Edits to a minibinder against TPD1 protein homolog 1-like from Myrtoideae

Target sequence: MAVFSHRRLVLHGSSSECTNRDISISQSRDSSSSGIPQFIVQIVNTCAAPRCSPSGIHLHCGWFASARVVNPRRFKRLSYDDCLVNGGEALNPSQIVRFTYSNSFMYPLVFKYAKFC

Starting binder sequence: MEIESARLIALDDFYDKDHGGERRLVTVYRARLKSGEIVFVNVLFRVEGESLRVLRYKVIPENQ

Structure prediction before any mutation:
């Protein structure tokens, strides 16, 4: 499944490798007052290793659905609990994948796996 | 539990790579039960021609 190194296993804190801890997924509710709530999702690569950018990033997305279309190049469902980020393209440290979705509640979106270098 | 009324509020139409690319829908309904309680009903469907087959569902109370 997903292959990544645990931060505790790298005791001296070398930043030459990217791990799953370097894929930051955050959500916040947009303060919209016009009907169905909107949520802003940001997915960021925080890895300091510029020679390596994770690609094929997949999230656990469960029951995810939206009243408004989400750009499939940014976030696309592949199966019930498998959603693809950035069309599978590498996410460079300067890149932010951002999209919004509309629903009555916020979905947990959790790292599933990626190709690290 | 009996549903008095329901409204579709969100959906996600896809071709499921884990099941040979078959077409499926994830849907969310906001439903009022005859008890007066509001719930969200999540339903996963397989698209079968002009009909839908329920594969899975989950009910979440609105104020949970």
């Amino acid at each position: 499944m997903a292959v990544f190194s645990h931060r505790r296993l790298v005791l001296h804190g070398s930043s030459s490798e990217c791990t799953n801890r370097d894929i930051s997924i955050s959500q916040s509710r947009d303060s919209s007052s016009s009907g169905i709530p909107q949520f802003i999702v940001q997915i960021v690569n925080t890895c300091a290793a510029p020679r390596c950018s994770p690609s094929g990033i997949h999230l656990h997305c469960g029951w995810f659905a939206s009243a408004r279309v989400v750009n499939p190049r940014r976030f696309k469902r592949l199966s019930y609990d498998d959603c693809l980020v950035n069309g599978g393209e590498a996410l460079n440290p300067s890149q932010i994948v951002r999209f919004t979705y509309s629903n009555s509640f916020m979905y947990p979106l959790v790292f599933k796996y990626a190709k690290f270098c | 539990m009996e549903i008095e009324s329901a409204r579709l509020i969100a959906l996600d139409d896809f071709y499921d790579k884990d099941h040979g690319g078959e077409r499926r829908l994830v849907t969310v309904y906001r439903a009022r039960l005859k008890s007066g309680e509001i719930v969200f009903v999540n339903v996963l469907f397989r698209v079968e021609g002009e009909s839908l087959r329920v594969l899975r569902y989950k009910v979440i109370p609105e104020n949970q």

Every structure and every change in binding described here is a computed prediction, and none has been measured.

1. Should the binder mutant with F40->L and L44->D be considered a predicted gain-of-binding variant? No, it is predicted to lose a great deal of binding. In the starting binder, which remains the working design, both residues lie on the third strand, F40 against target S104 and F105, and L44 against target W63. The mutant cannot be placed reliably on the target. Putting a charged aspartate beside a tryptophan ring may be costly, but this pair alone cannot show which edit matters.

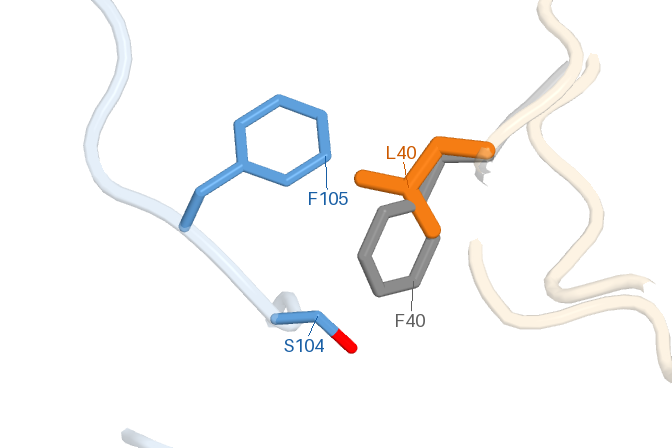
F40->L overlaid on the earlier pose near target S104 and F105, with the old side chain gray, the new one orange and target residues blue. Only one of the repeated predictions is pictured each time, with dashes for its possible hydrogen bonds; the discussion ignores those that don't recur across predictions.

2. Does N42->V weaken or strengthen the binder's predicted grip on the target? It weakens it. Binder N42, on the third strand, rests against target W63, and valine does the same, so the contacts leave the loss unexplained. Perhaps a short side chain that branches next to the backbone fits this spot poorly.

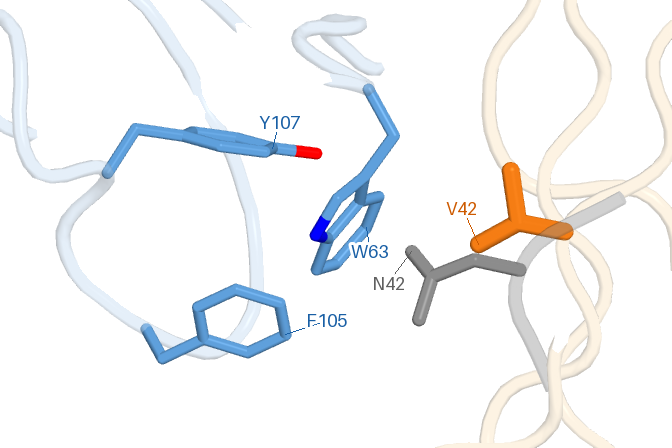
N42->V with target W63, F105 and Y107.

3. How would you characterise the impact of L11->W and V26->T on the modelled bound state? It is essentially unaltered, and neither edit is kept. On the binder's first strand, L11 only grazes target A65 and S66, whereas W11 lies against A67 and forms a backbone hydrogen bond with S66. On the second strand, binder V26 sits against target W63 and R77, but the more polar threonine merely brushes that area. A gain at one site may be offsetting a loss at the other.

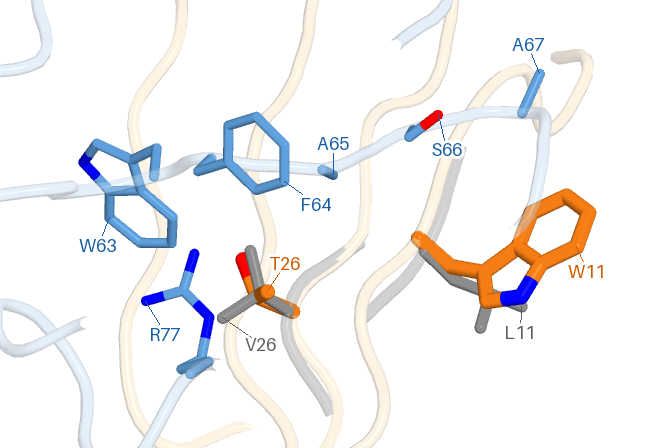
V26->T and L11->W with target W63, F64, A65, S66, A67 and R77.

4. Is the mutant with A10->N and N42->Y expected to gain binding? No, the expected loss is large, and no dependable complex emerges. Binder A10, on the first strand, normally nestles against target A65 and S66, while binder N42 meets target W63. Both replacements are bigger, so crowding is plausible at either site.

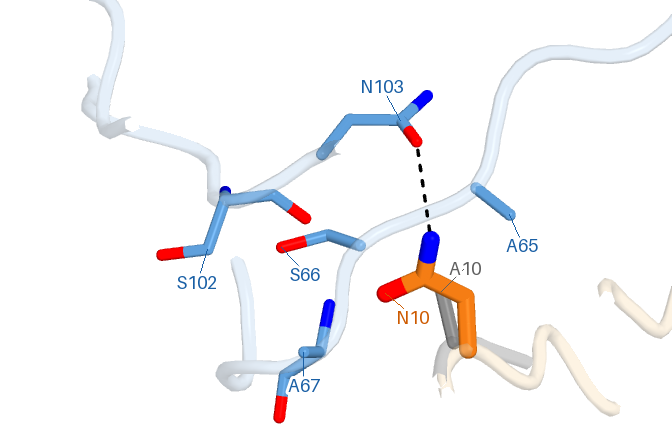
A10->N with target A65, S66, A67, S102 and N103.

5. Do F14->E and D18->F loosen or tighten the predicted grip? They loosen it greatly, leaving the binder's position uncertain. Binder F14, on the first strand, covers target R77, L78 and S79, and binder D18, in the following loop, hydrogen-bonds to S79. The edits remove both an aromatic surface and a hydrogen-bonding carboxylate, and either loss could be responsible.

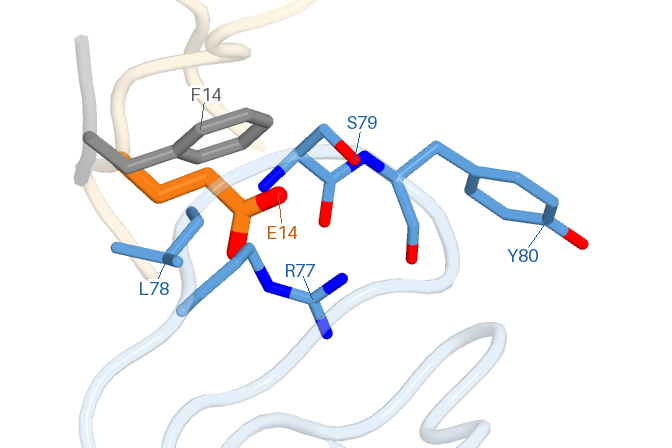
F14->E overlaid on the earlier pose, with target R77, L78, S79 and Y80.

6. What do F14->I and N42->E do to the computed bound state? They destabilise it severely, and no trustworthy arrangement is found. Isoleucine keeps binder position 14 hydrophobic but lacks the broad ring that lies over target R77 to S79. Glutamate at binder position 42 would bring a charge next to target W63. Their effects cannot be separated here.

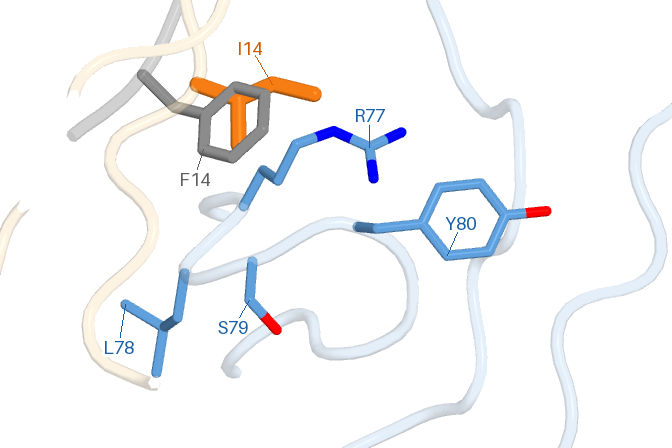
F14->I overlaid on the earlier pose, with target R77, L78, S79 and Y80.

7. Should A10->S count as a predicted gain-of-binding variant? No, it is predicted to lose binding heavily. Serine adds only a hydroxyl to the binder alanine that touches target A65 and S66, yet the mutant has no reliable docking position. The site probably offers little room and no good partner for a polar group. This suggests that asparagine here could have been enough to cause the loss in mutant 4.

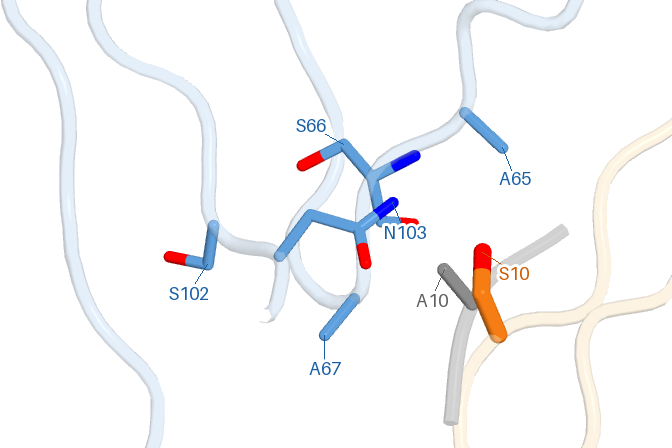
A10->S overlaid on the earlier pose, with target A65, S66, A67, S102 and N103.

8. Would L11->V with V26->P weaken or strengthen the modelled grip? It would weaken it sharply, with no convincing complex remaining. Binder L11 has only marginal contact with target A65 and S66, while binder V26 leans on target W63 and R77. Proline lacks the backbone NH used in strand pairing and may distort the binder's sheet, which makes it the likelier cause, although it is not tested alone.

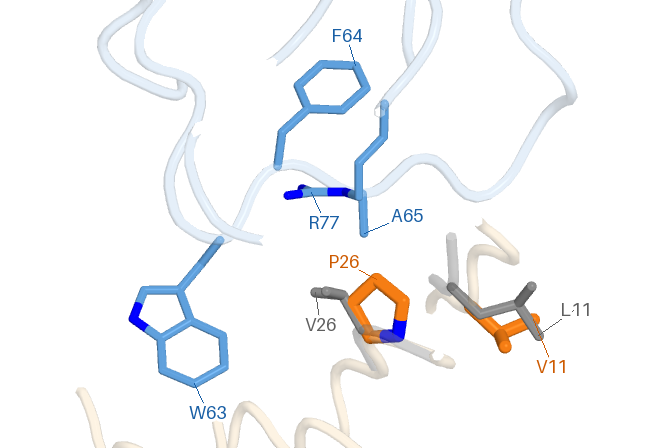
V26->P and L11->V overlaid on the earlier pose, with target W63, F64, A65 and R77.

9. How does F40->L by itself affect the predicted bound state? It stabilises it greatly, and this mutant becomes the working design. Binder F40 touches target S104 and F105, while leucine keeps only F105. Elsewhere, binder N42 now meets and hydrogen-bonds to target Y107, binder E62 hydrogen-bonds to S104, and binder D12 loses contact with target A65. The smaller side chain seems to let the surfaces settle together better. The result also points to L44->D as the damaging edit in mutant 1.

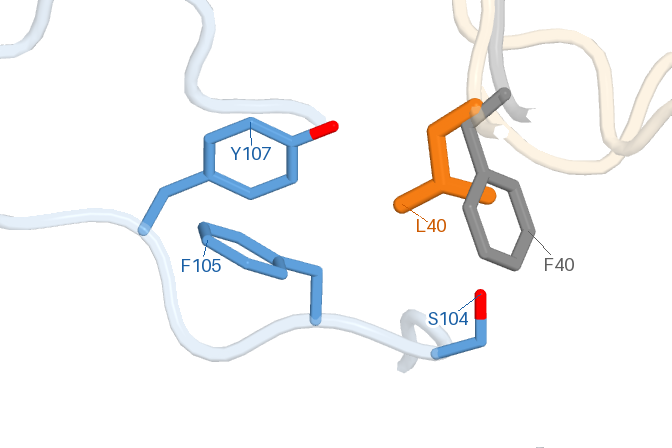
F40->L with target S104, F105 and Y107.

10. Is N42->W a gain-of-binding variant in the prediction? No, predicted binding falls steeply, and the binder cannot be positioned with any certainty. In the working design, binder N42 touches target W63 and Y107 and hydrogen-bonds to the latter. Tryptophan is probably too bulky for the space between these rings, an idea consistent with the tyrosine tried in mutant 4.

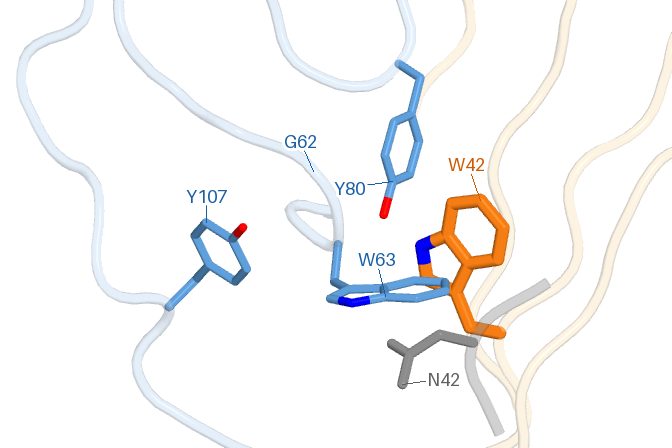
N42->W with target G62, W63, Y80 and Y107.

11. Do L11->V and I60->L weaken or strengthen the expected grip? They weaken it, so neither is kept. Binder position 11 stays at the fringe of the interface near target S66, and position 60, on the fourth strand, touches target F105 with either side chain. Binder E62 loses its hydrogen bond to target S104, but binder N63 gains a backbone one to the same residue, and binder F14 and L40 pick up target Y80 and S104 respectively. These mixed changes do not explain the decline.

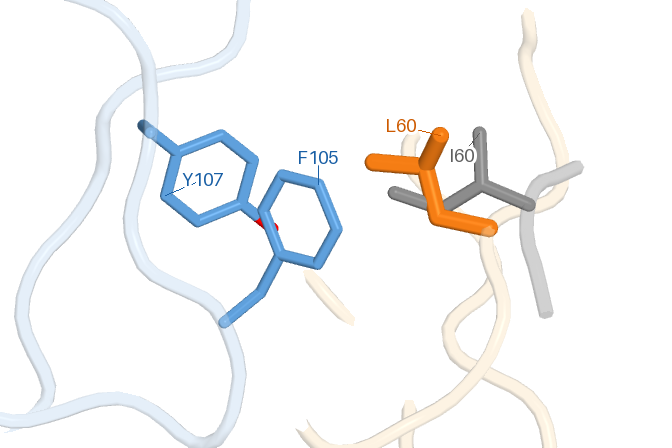
I60->L with target F105 and Y107.

12. How would you describe the impact of A31->V and L40->F on the modelled bound state? It is strongly destabilised. Binder position 31, on the second strand, has no lasting target contact with either residue. Restoring F40 brings back its contact with target S104 and that of binder D12 with target A65, while binder N42 loses target Y107 and binder E62 loses its hydrogen bond to S104. This mirrors mutant 9, so the phenylalanine is the probable cause.

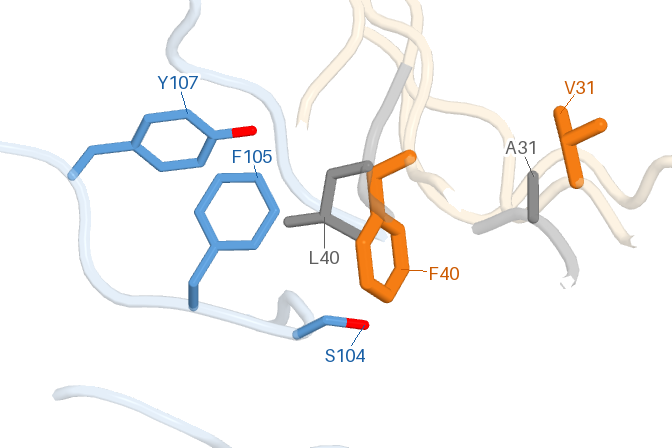
L40->F and A31->V with target S104, F105 and Y107.

13. Should I9->F be considered a computed gain-of-binding variant? No, its computed binding is weaker. Binder I9, on the first strand, only skims target I36, A67, N103 and S104, while phenylalanine presses against I36, N103 and S104. The fuller contact does not account for the loss, though a large ring may be awkward to accommodate here.

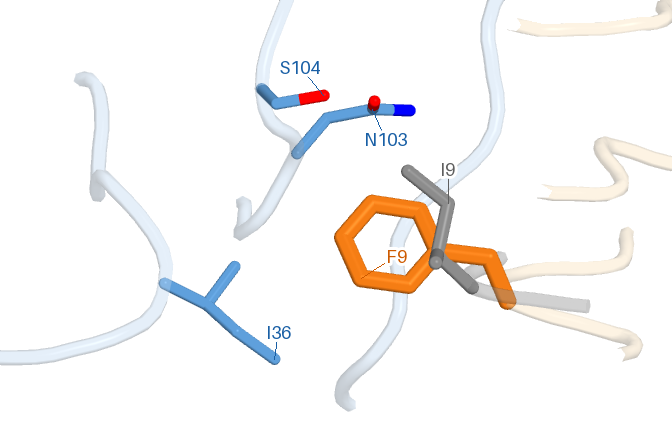
I9->F with target I36, N103 and S104.

14. Does the pair F14->A and D18->H slacken or strengthen the predicted grip? It slackens it drastically, and the complex is no longer well defined. Alanine removes the binder ring that covers target R77, L78 and S79, and histidine replaces the binder aspartate that hydrogen-bonds to S79. Every mutant so far lacking F14 has fared badly, but each also carries a second edit.

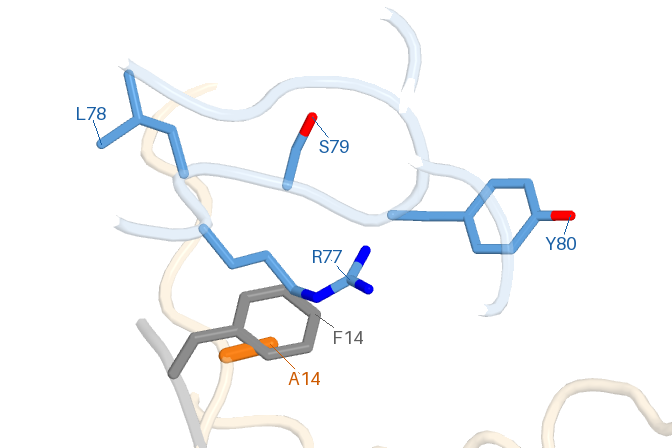
F14->A overlaid on the earlier pose, with target R77, L78, S79 and Y80.

15. What is the impact of Y15->H and N42->L on the predicted bound state? It is stabilised, and both edits join the working design. Binder position 15, on the first strand, just grazes target L78 before and after. L42 gives up the asparagine's contact and hydrogen bond with target Y107 and instead spans target W63 and F105. Binder V28 now reaches F105, binder F14 reaches target Y80 and binder D12 regains target A65, although binder E62 leaves target S104. Leucine, longer than valine and smaller than tryptophan, plausibly suits this aromatic patch, but its share of the gain is not isolated.

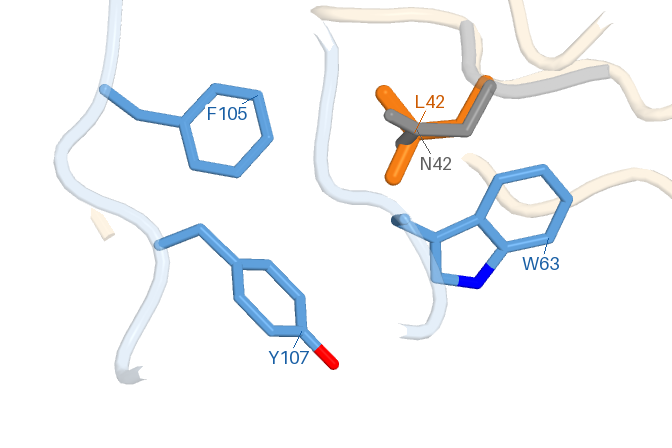
N42->L with target W63, F105 and Y107.

16. Is V26->T alone expected to gain binding? No, it is expected to lose binding. Binder V26 touches target W63 and R77, whereas threonine keeps only W63. The two side chains have nearly the same shape, so exchanging a methyl for a hydroxyl probably spoils a nonpolar contact. That fits the idea that L11->W masked a cost in mutant 3, although the rest of the binder has changed since then.

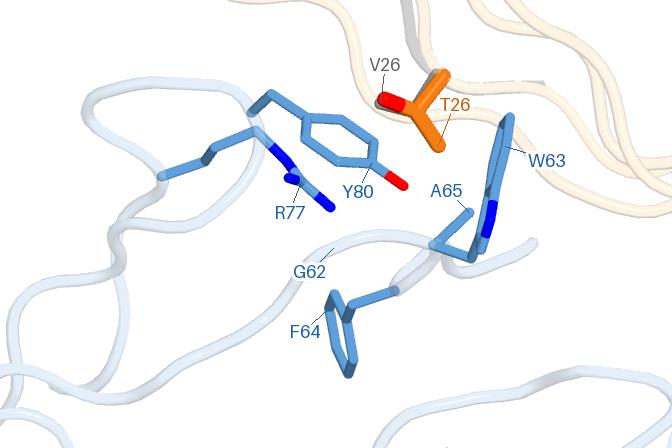
V26->T with target G62, W63, F64, A65, R77 and Y80.

17. Do I9->V and L11->Q weaken or strengthen the modelled grip? They strengthen it, and both are carried forward. In the preceding working design, binder I9 touches target S104 and binder L11 makes a backbone hydrogen bond with target S66. V9 settles against target I36 and N103 instead, Q11 only brushes A65 and S66, and binder V26 loses target R77. The contacts offer no clear reason for the gain. A smaller residue at position 9 may fit better, in keeping with mutant 13, but either edit could be responsible.

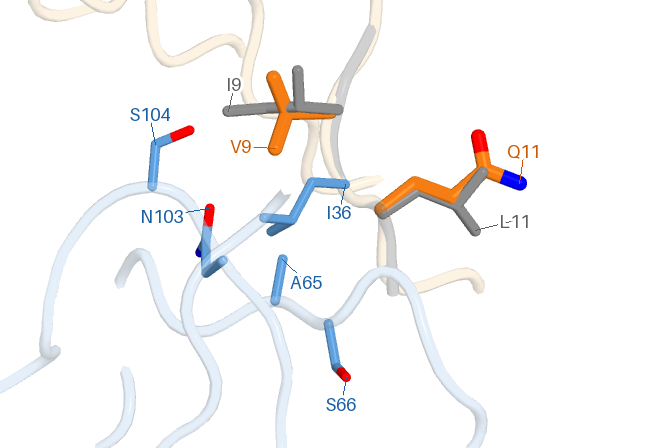
I9->V and L11->Q with target I36, A65, S66, N103 and S104.

18. How would you characterise the effect of L42->N and R56->K on the computed bound state? It is badly destabilised, with no reliable placement of the binder. Binder L42 bridges target W63 and F105, and binder R56, on the fourth strand, lies against target W63 and Y80 and hydrogen-bonds to Y80. Lysine keeps the charge but lacks arginine's flat guanidinium group. Since earlier designs dock well with N42, the lysine may contribute, though the two edits are not separated.

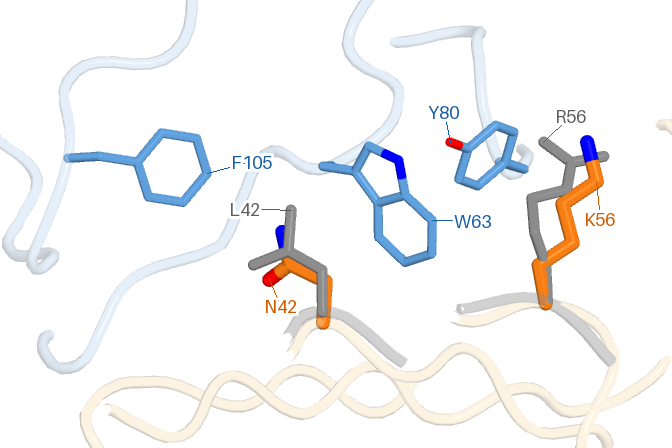
R56->K and L42->N overlaid on the earlier pose, with target W63, Y80 and F105.

19. Should the mutant with F14->P and V28->T be considered a predicted gain-of-binding variant? No, it is predicted to lose much of its binding, and its position on the target is unresolved. Binder F14 now covers target R77, S79 and Y80, and binder V28, on the second strand, touches target F105. Proline removes the ring and may disrupt the first strand, while threonine brings a hydroxyl to a hydrophobic contact. Either could be harmful.

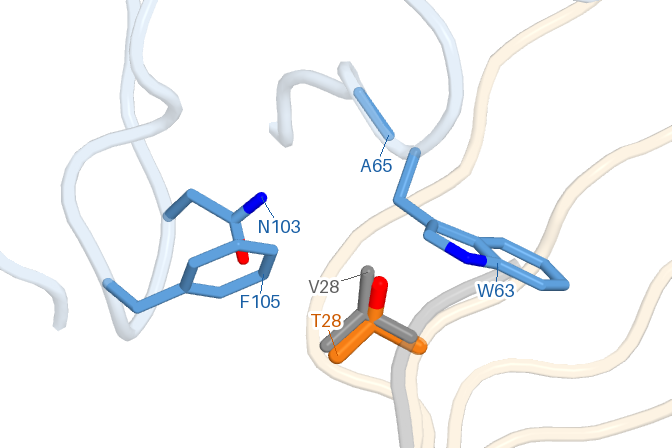
V28->T overlaid on the earlier pose, with target W63, A65, N103 and F105.

The best design overall is mutant 17, which carries I9->V, L11->Q, Y15->H, F40->L and N42->L. It is predicted to bind far better than the starting binder, and its interface is modelled with confidence.

Final binder sequence: MEIESARLVAQDDFHDKDHGGERRLVTVYRARLKSGEIVLVLVLFRVEGESLRVLRYKVIPENQ

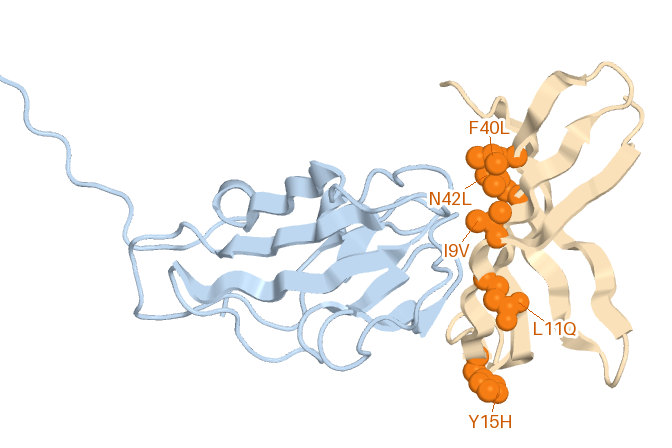
The whole final complex, with the target pale blue, the binder pale orange and the side chains that differ from the start shown as orange spheres.

The predictions favor a binder sheet that covers target W63 and F105 with medium-sized aliphatic side chains. Binder V26, L42 and L44 meet W63, while V28, L40, L42 and I60 meet F105. The clearest single gain comes from leucine in place of phenylalanine at position 40. Binder R56 and K58 also lie against W63, with R56 hydrogen-bonding to target Y80.

Along the binder's first strand, the predictions favor alanine at position 10 against target A65 and S66, and a modest side chain such as valine at position 9 near target I36 and N103. Binder F14 over target R77, S79 and Y80 appears worth keeping, as does the hydrogen bond from binder D18 to S79, although both are only ever changed alongside another edit. The salt bridge from binder D12 to target R77 and the backbone hydrogen bond from binder K17 to target L78 are present in both the starting and final designs, but neither is tested.

The predictions disfavor large rings at binder positions 9, 40 and 42, valine at 42, and even a small hydroxyl at 10 or 26. On the weaker evidence of paired edits, they also argue against acidic side chains at 42 or 44 beside target W63, and against proline within the binder's strands.